The binder covers a surface of its target, a DUF3303 domain-containing protein from an Acidimicrobiia bacterium, made of a strand edge, neighbouring helices and a long loop. Much of it is hydrophobic, with acidic residues on one helix and in the loop.

Target sequence: MAETTEFLIVAPILPGKREAWHRMMREVTGPRYEEWADHHRRMGVSREVVWEQRLPGMDLAIVAIDGVDPEAILDKMTVSDHPFDIWFRDTIVSVTGYLETAPDEIPAPTLVGKFEARTQQ

Starting 92-residue minibinder: PPPTEDEAIARIAIKLARFYARAQGVDDEAFARILRAVAEGEEEGEDASEEERAARRILRSLSQHFIIVLDGRVYTGREMVRLIVEYLRRRR

This is the structural model for those sequences.
Amino acid sequence: MAETTEFLIVAPILPGKREAWHRMMREVTGPRYEEWADHHRRMGVSREVVWEQRLPGMDLAIVAIDGVDPEAILDKMTVSDHPFDIWFRDTIVSVTGYLETAPDEIPAPTLVGKFEARTQQ
Amino acid sequence: PPPTEDEAIARIAIKLARFYARAQGVDDEAFARILRAVAEGEEEGEDASEEERAARRILRSLSQHFIIVLDGRVYTGREMVRLIVEYLRRRR
């Protein structure tokens, strides 16, 4: 497929969950790597890069995904009954996302440059 | 015709929120109903169900704590929620 979409999510790592987050990442990049690779193939993901940014009072997961269709990827991840996908989804939700006591809002990024080689908007 | 960029972001943001909502026990029908209620400006009642409370917390966290980048364009959580509301209002 020549058409891939760059999709990136910045999401908070929940307070107190840094160790669990690291454990999940060690599992999928280590002993469960083949299951993680198969997961990507089934979701239509051709490339995933994961970063962790530590800030005062907040850790962030930064996940970059190249794939066919981010909407379809999210649908499949949400509904999959594959045992690995169930574990992976449950683990992601247990260590990221909802912050009861976090700052009201992550500061908005400012666009400071853009290049497009073809027709846009 | 292909969706506008705003429509694409709205649909992605809805599915991201649903991903978290479903993991917290909010089924898809309840989530859709609550999402439309929020889009129509309905506030949480004092007797809101646990499902409604969970879904509303997820939408607030999305608006405050998430950032999405799609093909180089940055969308804050607040922009995503605004786009969700606009998307749903046009469909009803």
């Amino acid at each position: 497929m020549a058409e891939t979409t760059e999709f990136l999510i910045v999401a908070p790592i929940l307070p107190g969950k840094r160790e669990a987050w690291h454990r999940m990442m060690r599992e999928v990049t280590g002993p469960r790597y083949e299951e993680w690779a198969d997961h990507h193939r089934r979701m239509g993901v051709s490339r995933e890069v994961v970063w962790e940014q530590r800030l005062p009072g907040m850790d962030l997961a930064i996940v970059a995904i190249d794939g066919v269709d981010p909407e379809a990827i999210l649908d499949k991840m949400t509904v999959s009954d594959h045992p690995f996908d169930i574990w992976f989804r449950d683990t992601i939700v247990s260590v990221t996302g909802y912050l009861e006591t976090a700052p009201d809002e992550i500061p908005a990024p400012t666009l400071v440059g853009k290049f497009e080689a073809r027709t846009q908007q | 015709p292909p969706p506008t960029e705003d429509e694409a972001i709205a649909r992605i943001a809805i599915k991201l929120a649903r991903f978290y909502a479903r993991a917290q026990g909010v089924d898809d029908e309840a989530f859709a109903r609550i999402l439309r209620a929020v889009a129509e400006g309905e506030e949480e009642g004092e007797d809101a169900s646990e499902e409604e409370r969970a879904a509303r917390r997820i939408l607030r966290s999305l608006s405050q704590h998430f950032i999405i980048v799609l093909d180089g364009r940055v969308y804050t959580g607040r922009e995503m929620v605004r786009l969700i509301v606009e998307y749903l209002r046009r469909r009803r």

All structures and outcomes here are computed, and none is confirmed by experiment. Each variant is compared with the working design, the best so far, whose mutations carry forward.

## Along the first helix

Binder Arg11 and Arg18 pair with target Glu71 and Asp75, Leu16 touches target Leu74, and Phe19 sits among target Met77, Ile92 and Val93. Does changing Arg11 to Gln, Leu16 to Met, Arg18 to Lys and Phe19 to Thr improve predicted affinity? No, it falls sharply, and no reliable complex emerges. Losing a charge and an aromatic ring may both contribute.

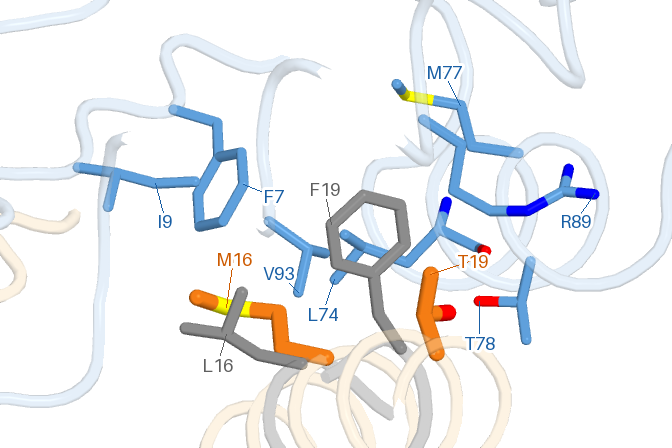
Phe19 to Thr and Leu16 to Met are overlaid on the earlier pose, old side chains gray and new orange, with target Leu74, Met77 and Val93 in blue. Dashes in these pictures mark polar contacts in a single prediction; the text goes by what most predictions agree on, which may be fewer bonds.

## Two hydroxyls and a leucine

Binder Tyr20 and Ser61 hydrogen-bond to target Thr96 and Gly97, while Leu70 touches target Thr5 and Phe7. Can a variant with Tyr20 to His, Ser61 to Asn and Leu70 to Phe out-bind the working design? No, it is predicted to fall short. His20 only grazes target Val93, and Phe70 meets target Pro70. Both hydrogen bonds vanish, as do binder Asp71's bonds to target Glu6, plausibly explaining the decline.

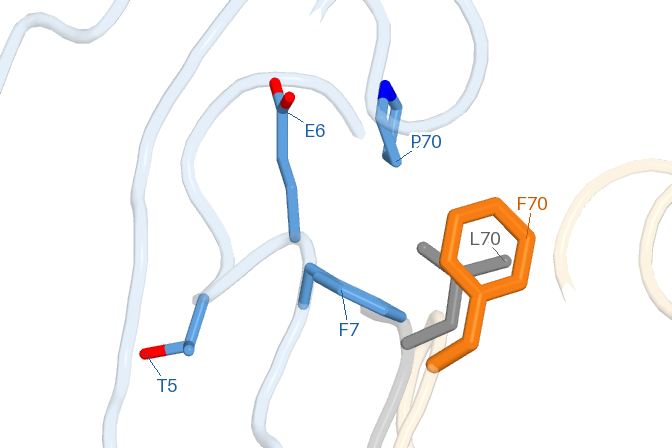
Leu70 to Phe is shown with target Thr5, Phe7 and Pro70.

## Arginines on the third helix

Binder Arg57 rests on target Tyr98, Arg60 brushes it, and Glu5 has no steady partner. Might Glu5 to Tyr, Arg57 to Thr and Arg60 to Tyr weaken binding? Yes, far poorer binding is expected, with placement uncertain. Uncovering the target's tyrosine is one possible cause.

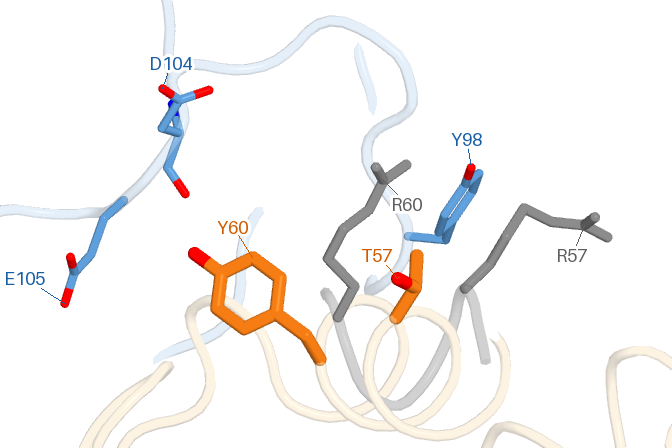
Arg57 to Thr and Arg60 to Tyr are overlaid on the earlier pose near target Tyr98.

## Entering the first strand

Binder Lys15 pairs with target Glu71 and Asp75, while His65, Phe66 and Ile67 cover target Ile9 through Pro12. Do Lys15 to Asn, His65 to Gln, Phe66 to Leu and Ile67 to Tyr raise affinity? No, predicted affinity is much poorer. With no dependable structure, we cannot separate lost charge from altered packing.

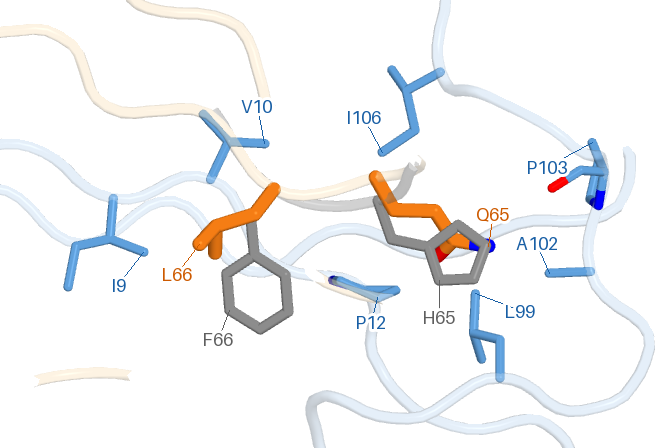
His65 to Gln and Phe66 to Leu are overlaid near target Ile9 and Pro12.

## A charge on the second strand

Binder Arg73 makes no steady target contact. Can Arg73 to Glu beat the working design? No, its predicted binding falls far short, and its placement is unreliable. The contacts do not explain this.

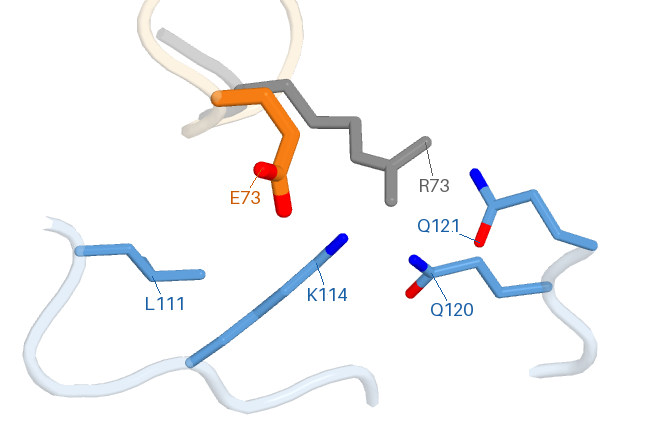
Arg73 to Glu is overlaid near target Leu111 and Lys114.

## Two rings and a valine

Binder Phe19 and Tyr20 share target Val93, and Val69 pairs with target Leu8. Might Phe19 to Leu, Tyr20 to Phe and Val69 to Arg loosen binding? Yes, a large loss is predicted, without a credible complex. A smaller side chain, a missing hydroxyl or a charge beside leucine could each be responsible.

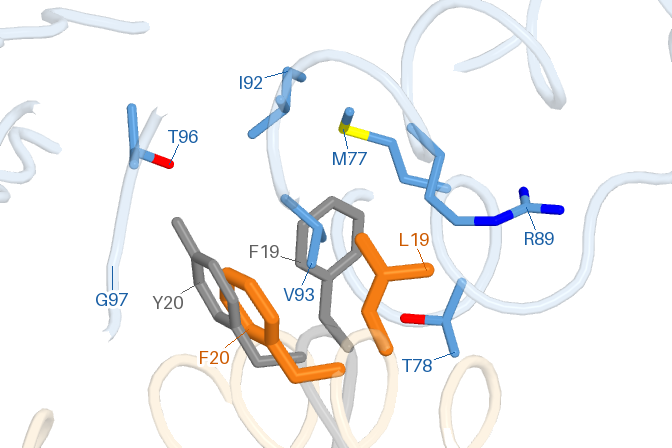
Phe19 to Leu and Tyr20 to Phe are overlaid near target Val93 and Thr96.

## Positions 19, 64 and 68

Binder Phe19, Gln64 and Ile68 touch target Ile92, Asp104 and Phe7, respectively. Do Phe19 to Tyr, Gln64 to Arg and Ile68 to Thr give better affinity? No, computed affinity drops steeply, and the arrangement is uncertain. The new hydroxyls may suit their hydrophobic surroundings poorly.

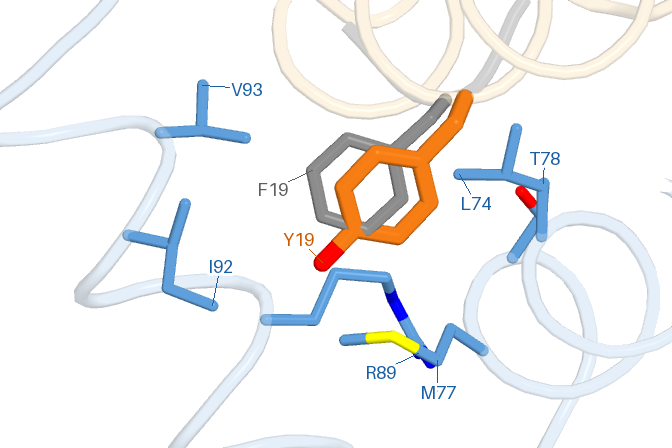
Phe19 to Tyr is overlaid near target Met77, Ile92 and Val93.

## Three charged residues

Binder Arg18 pairs with target Asp75; Glu5 and Arg73 lack steady partners. Can Glu5 to Gln, Arg18 to Tyr and Arg73 to Glu produce a tighter binder? No, the prediction is far weaker, with no settled pose. Arg73 to Glu does that alone, so Tyr18 cannot be judged.

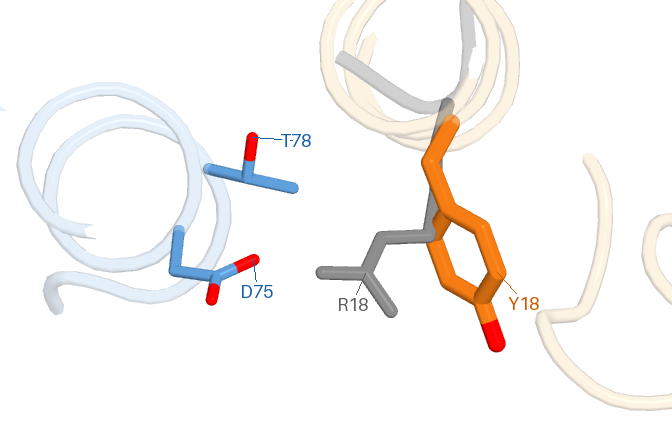
Arg18 to Tyr is overlaid near target Asp75 and Thr78.

## Facing the acidic helix

Binder Arg11 and Lys15 share target Glu71, Ala23 touches target Val93, and Arg73 has no steady contact. Might Arg11 to Lys, Lys15 to Glu, Ala23 to Ile and Arg73 to Ile impair binding? Yes, much poorer binding is expected, and no trustworthy complex appears. Repulsion between Glu15 and the target's acids is a likely contributor.

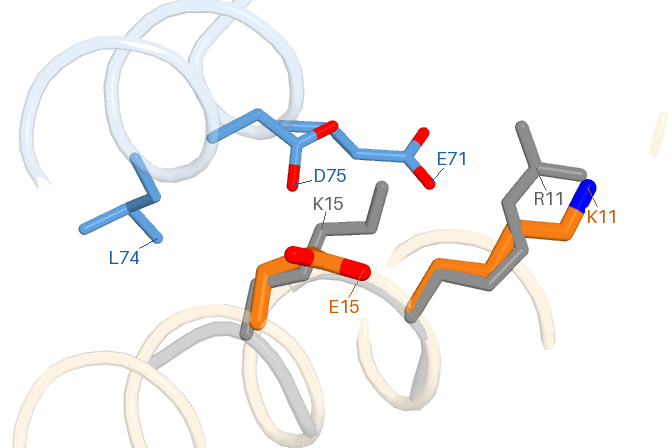
Lys15 to Glu and Arg11 to Lys are overlaid near target Glu71 and Asp75.

## Three nonpolar contacts

Binder Ala23, Phe66 and Val69 lie against target Val93, Ile9 and Leu8, respectively. Do Ala23 to Arg, Phe66 to Tyr and Val69 to Asp improve affinity? No, modelled affinity is far lower, and docking is doubtful. Burying charges against these hydrophobic residues is probably costly.

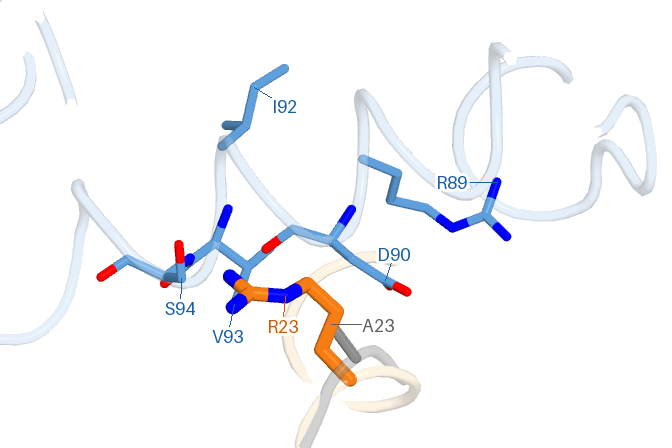
Ala23 to Arg is overlaid near target Arg89, Asp90 and Val93.

## Positions 61, 70 and 71

Binder Ser61 and Asp71 hydrogen-bond to the target backbone at Gly97 and Glu6, and Leu70 touches target Thr5 and Phe7. Can a variant with Ser61 to Asn, Leu70 to Phe and Asp71 to Arg out-bind the working design? Yes, it is predicted to, and it becomes the working design.

Asn61 bonds to the backbone of target Leu99, Phe70 lies against target Thr5 and Pro70, and Arg71 keeps the backbone pairing. Replacing an acid near target Glu6 may ease repulsion, though no mutation is isolated.

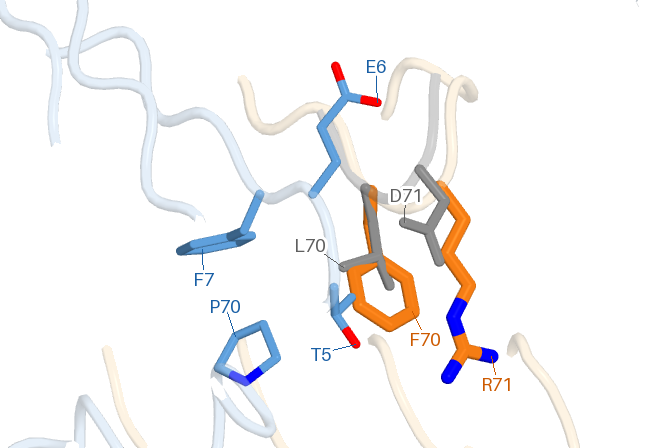
Leu70 to Phe and Asp71 to Arg are shown with target Thr5, Glu6 and Pro70.

## Along the target's loop

Binder Arg57 hydrogen-bonds to target Tyr98, Val74 touches target Pro109, and Arg78 pairs with target Glu105. Might Arg57 to Ser, Val74 to Tyr and Arg78 to Lys weaken binding? Yes, poorer binding is expected. All three keep their partners, so the contacts leave this unexplained.

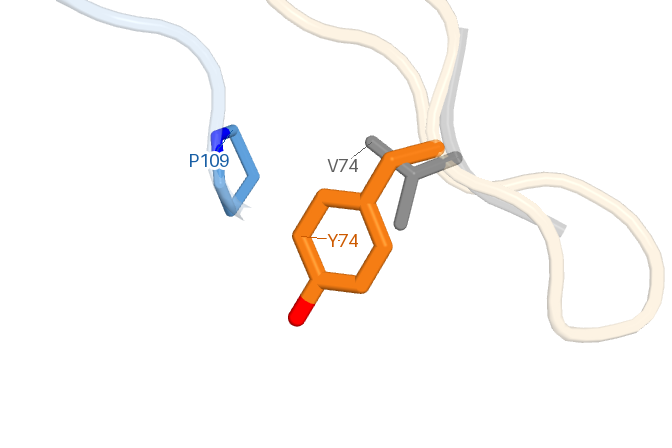
Val74 to Tyr is shown with target Pro109.

## Position 20 alone

Binder Tyr20 covers target Val93 and Gly97 and hydrogen-bonds to target Thr96. Does Tyr20 to His give better affinity? No, predicted affinity is poorer. His20 keeps only target Val93, and binder Phe66 loses target Pro12. Histidine is probably too short to replace tyrosine's hydrogen bond.

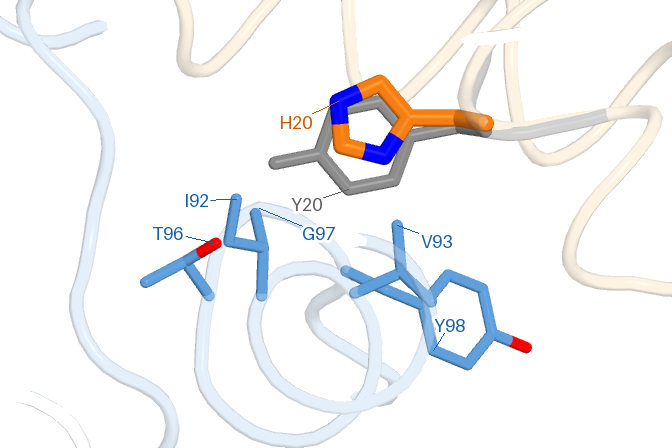
Tyr20 to His is shown with target Val93, Thr96 and Gly97.

## Across two helices

Binder Arg22 touches target Thr78 and Val79, Gln24 grazes target Val93, and Ala8 and Ile58 lack steady contacts. Can Ala8 to Arg, Arg22 to Val, Gln24 to Leu and Ile58 to Val beat the working design? Yes, predicted binding improves, and all four carry forward.

Arg8 forms a salt bridge with target Asp69, and Val22 retains target Thr78. Leu24 spans target Val93 and Tyr98, Val58 also meets that tyrosine, and binder Arg57 gains target Glu100. Added hydrophobic cover and charge pairing may share the credit.

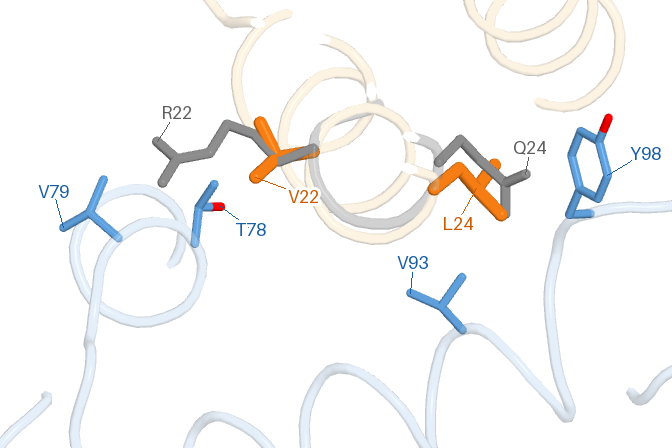
Arg22 to Val and Gln24 to Leu are shown with target Thr78, Val93 and Tyr98.

## Rings and arginines

Binder Arg11 and Arg57 pair with target Glu71 and Glu100, while Phe19 and Tyr20 meet target Val93. Might Arg11 to Phe, Phe19 to Leu, Tyr20 to Phe and Arg57 to Lys reduce binding? Yes, a large loss is expected. The binder shifts: Leu19 meets target Pro12, Phe20 meets target Met58 and Leu60, and Phe11 and Lys57 lack steady contacts. The original residues probably help position it.

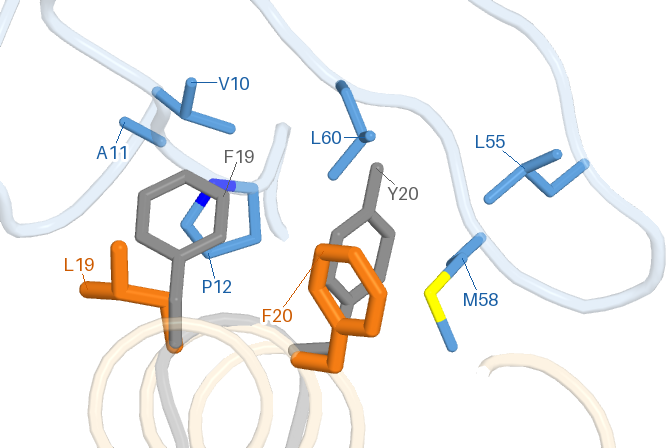
Phe19 to Leu and Tyr20 to Phe appear near target Pro12, Met58 and Leu60, with the old binder overlaid on the new pose.

## Helix and strand together

Binder Arg11, Leu16, Ile68 and Arg71 contact target Glu71, Leu74, Phe7 and Glu6, respectively. Do Arg11 to Tyr, Leu16 to Ala, Ile68 to Val and Arg71 to Ala raise affinity? No, predicted affinity is much worse, with no reliable placement. Shorter side chains may leave gaps, and two positive charges disappear.

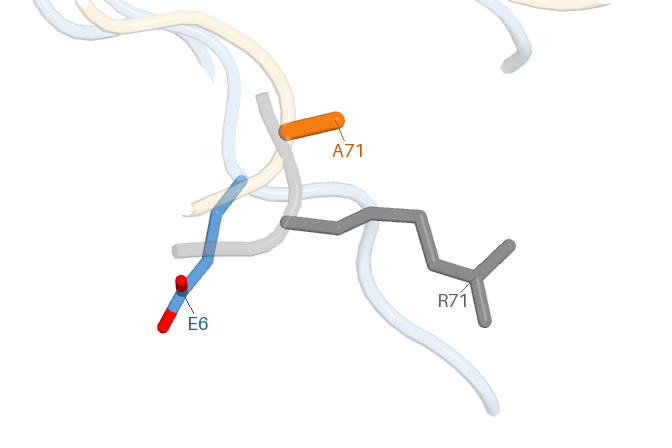
Arg71 to Ala is overlaid near target Glu6.

## Position 54 alone

Binder Ala54 scarcely reaches target Tyr98. Can the Ala54 to Ile variant out-bind the working design? Yes, in the prediction it can, and the mutation is kept. Ile54 now rests against the tyrosine, and its larger hydrophobic side chain likely fills space that alanine leaves open.

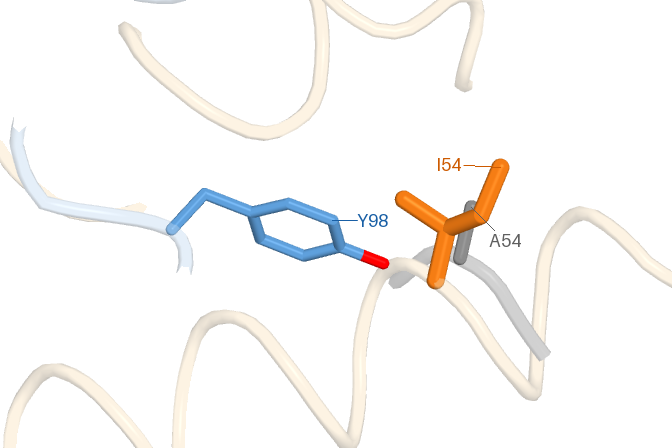
Ala54 to Ile is shown with target Tyr98.

## The first helix and a loop

Binder Leu16 touches target Leu74, Phe19 and Ala23 share target Arg89 and Val93, and Arg71 now only brushes target Thr5 and Glu6. Might Leu16 to Ala, Phe19 to Met, Ala23 to Gln and Arg71 to Thr weaken binding? Yes, far weaker binding is expected, and the complex is uncertain. The helix's hydrophobic face may no longer fit.

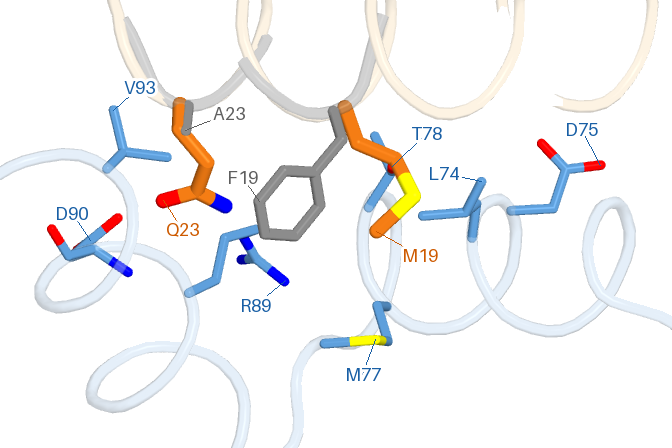
Phe19 to Met and Ala23 to Gln are overlaid near target Met77, Arg89 and Val93.

## Larger rings

Binder Arg11 pairs with target Glu71, Phe66 and Ile67 cover target Ile9 through Ala11, and Arg71 grazes target Glu6. Do Arg11 to Trp, Phe66 to Trp, Ile67 to Tyr and Arg71 to Lys improve affinity? No, computed affinity is poorer.

Trp66 and Lys71 bond to the target backbone at Gly97 and Glu6, and Tyr67 adds target Ile106 and Ala108. However, binder positions 11 and 15 lose their salt bridges to target Glu71, though Arg8 gains one, and Ile54 leaves target Tyr98. These losses may outweigh the gains.

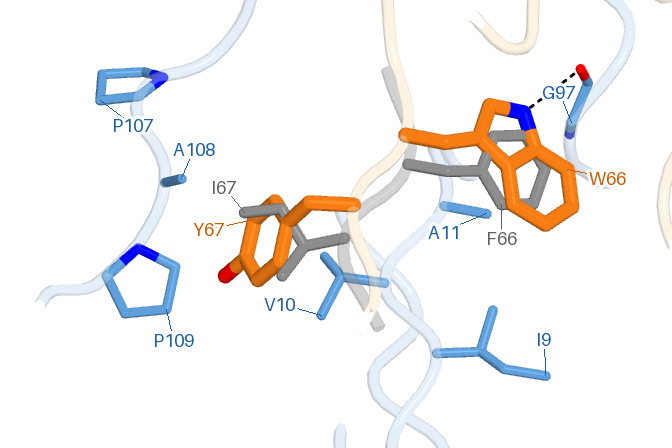
Ile67 to Tyr and Phe66 to Trp are shown with target Val10, Gly97 and Ala108.

## What this target wants

The best design carries Ala8 to Arg, Arg22 to Val, Gln24 to Leu, Ala54 to Ile, Ile58 to Val, Ser61 to Asn, Leu70 to Phe and Asp71 to Arg. Its interface is confidently modelled, and its predicted binding is far better than the start's.

Final sequence: PPPTEDERIARIAIKLARFYAVALGVDDEAFARILRAVAEGEEEGEDASEEERIARRVLRNLSQHFIIVFRGRVYTGREMVRLIVEYLRRRR

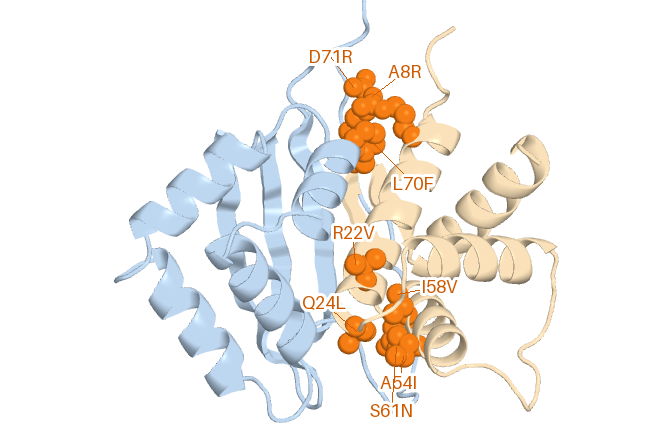
The final complex shows the target in pale blue, the binder in pale orange and the changed side chains as orange spheres.

The predictions favor a hydrophobic first helix, with binder Leu16 on target Leu74, Phe19 against target Met77, Ile92 and Val93, and Tyr20 reaching target Thr96. They favor aliphatic side chains at binder positions 24, 54 and 58 around target Tyr98, although only Ile54 is tested alone. Binder Phe66 through Phe70 supply hydrophobic cover for the target's strand, with Ile67 and Val69 pairing with its backbone. Positive residues at binder positions 11, 15, 18 and 78 complement target Glu71, Asp75 and Glu105.

Single mutations argue against histidine at binder position 20 and glutamate at 73. Combined mutations suggest, less directly, avoiding replacement of Phe19, loss of the salt bridges, and small or charged side chains at the hydrophobic contacts.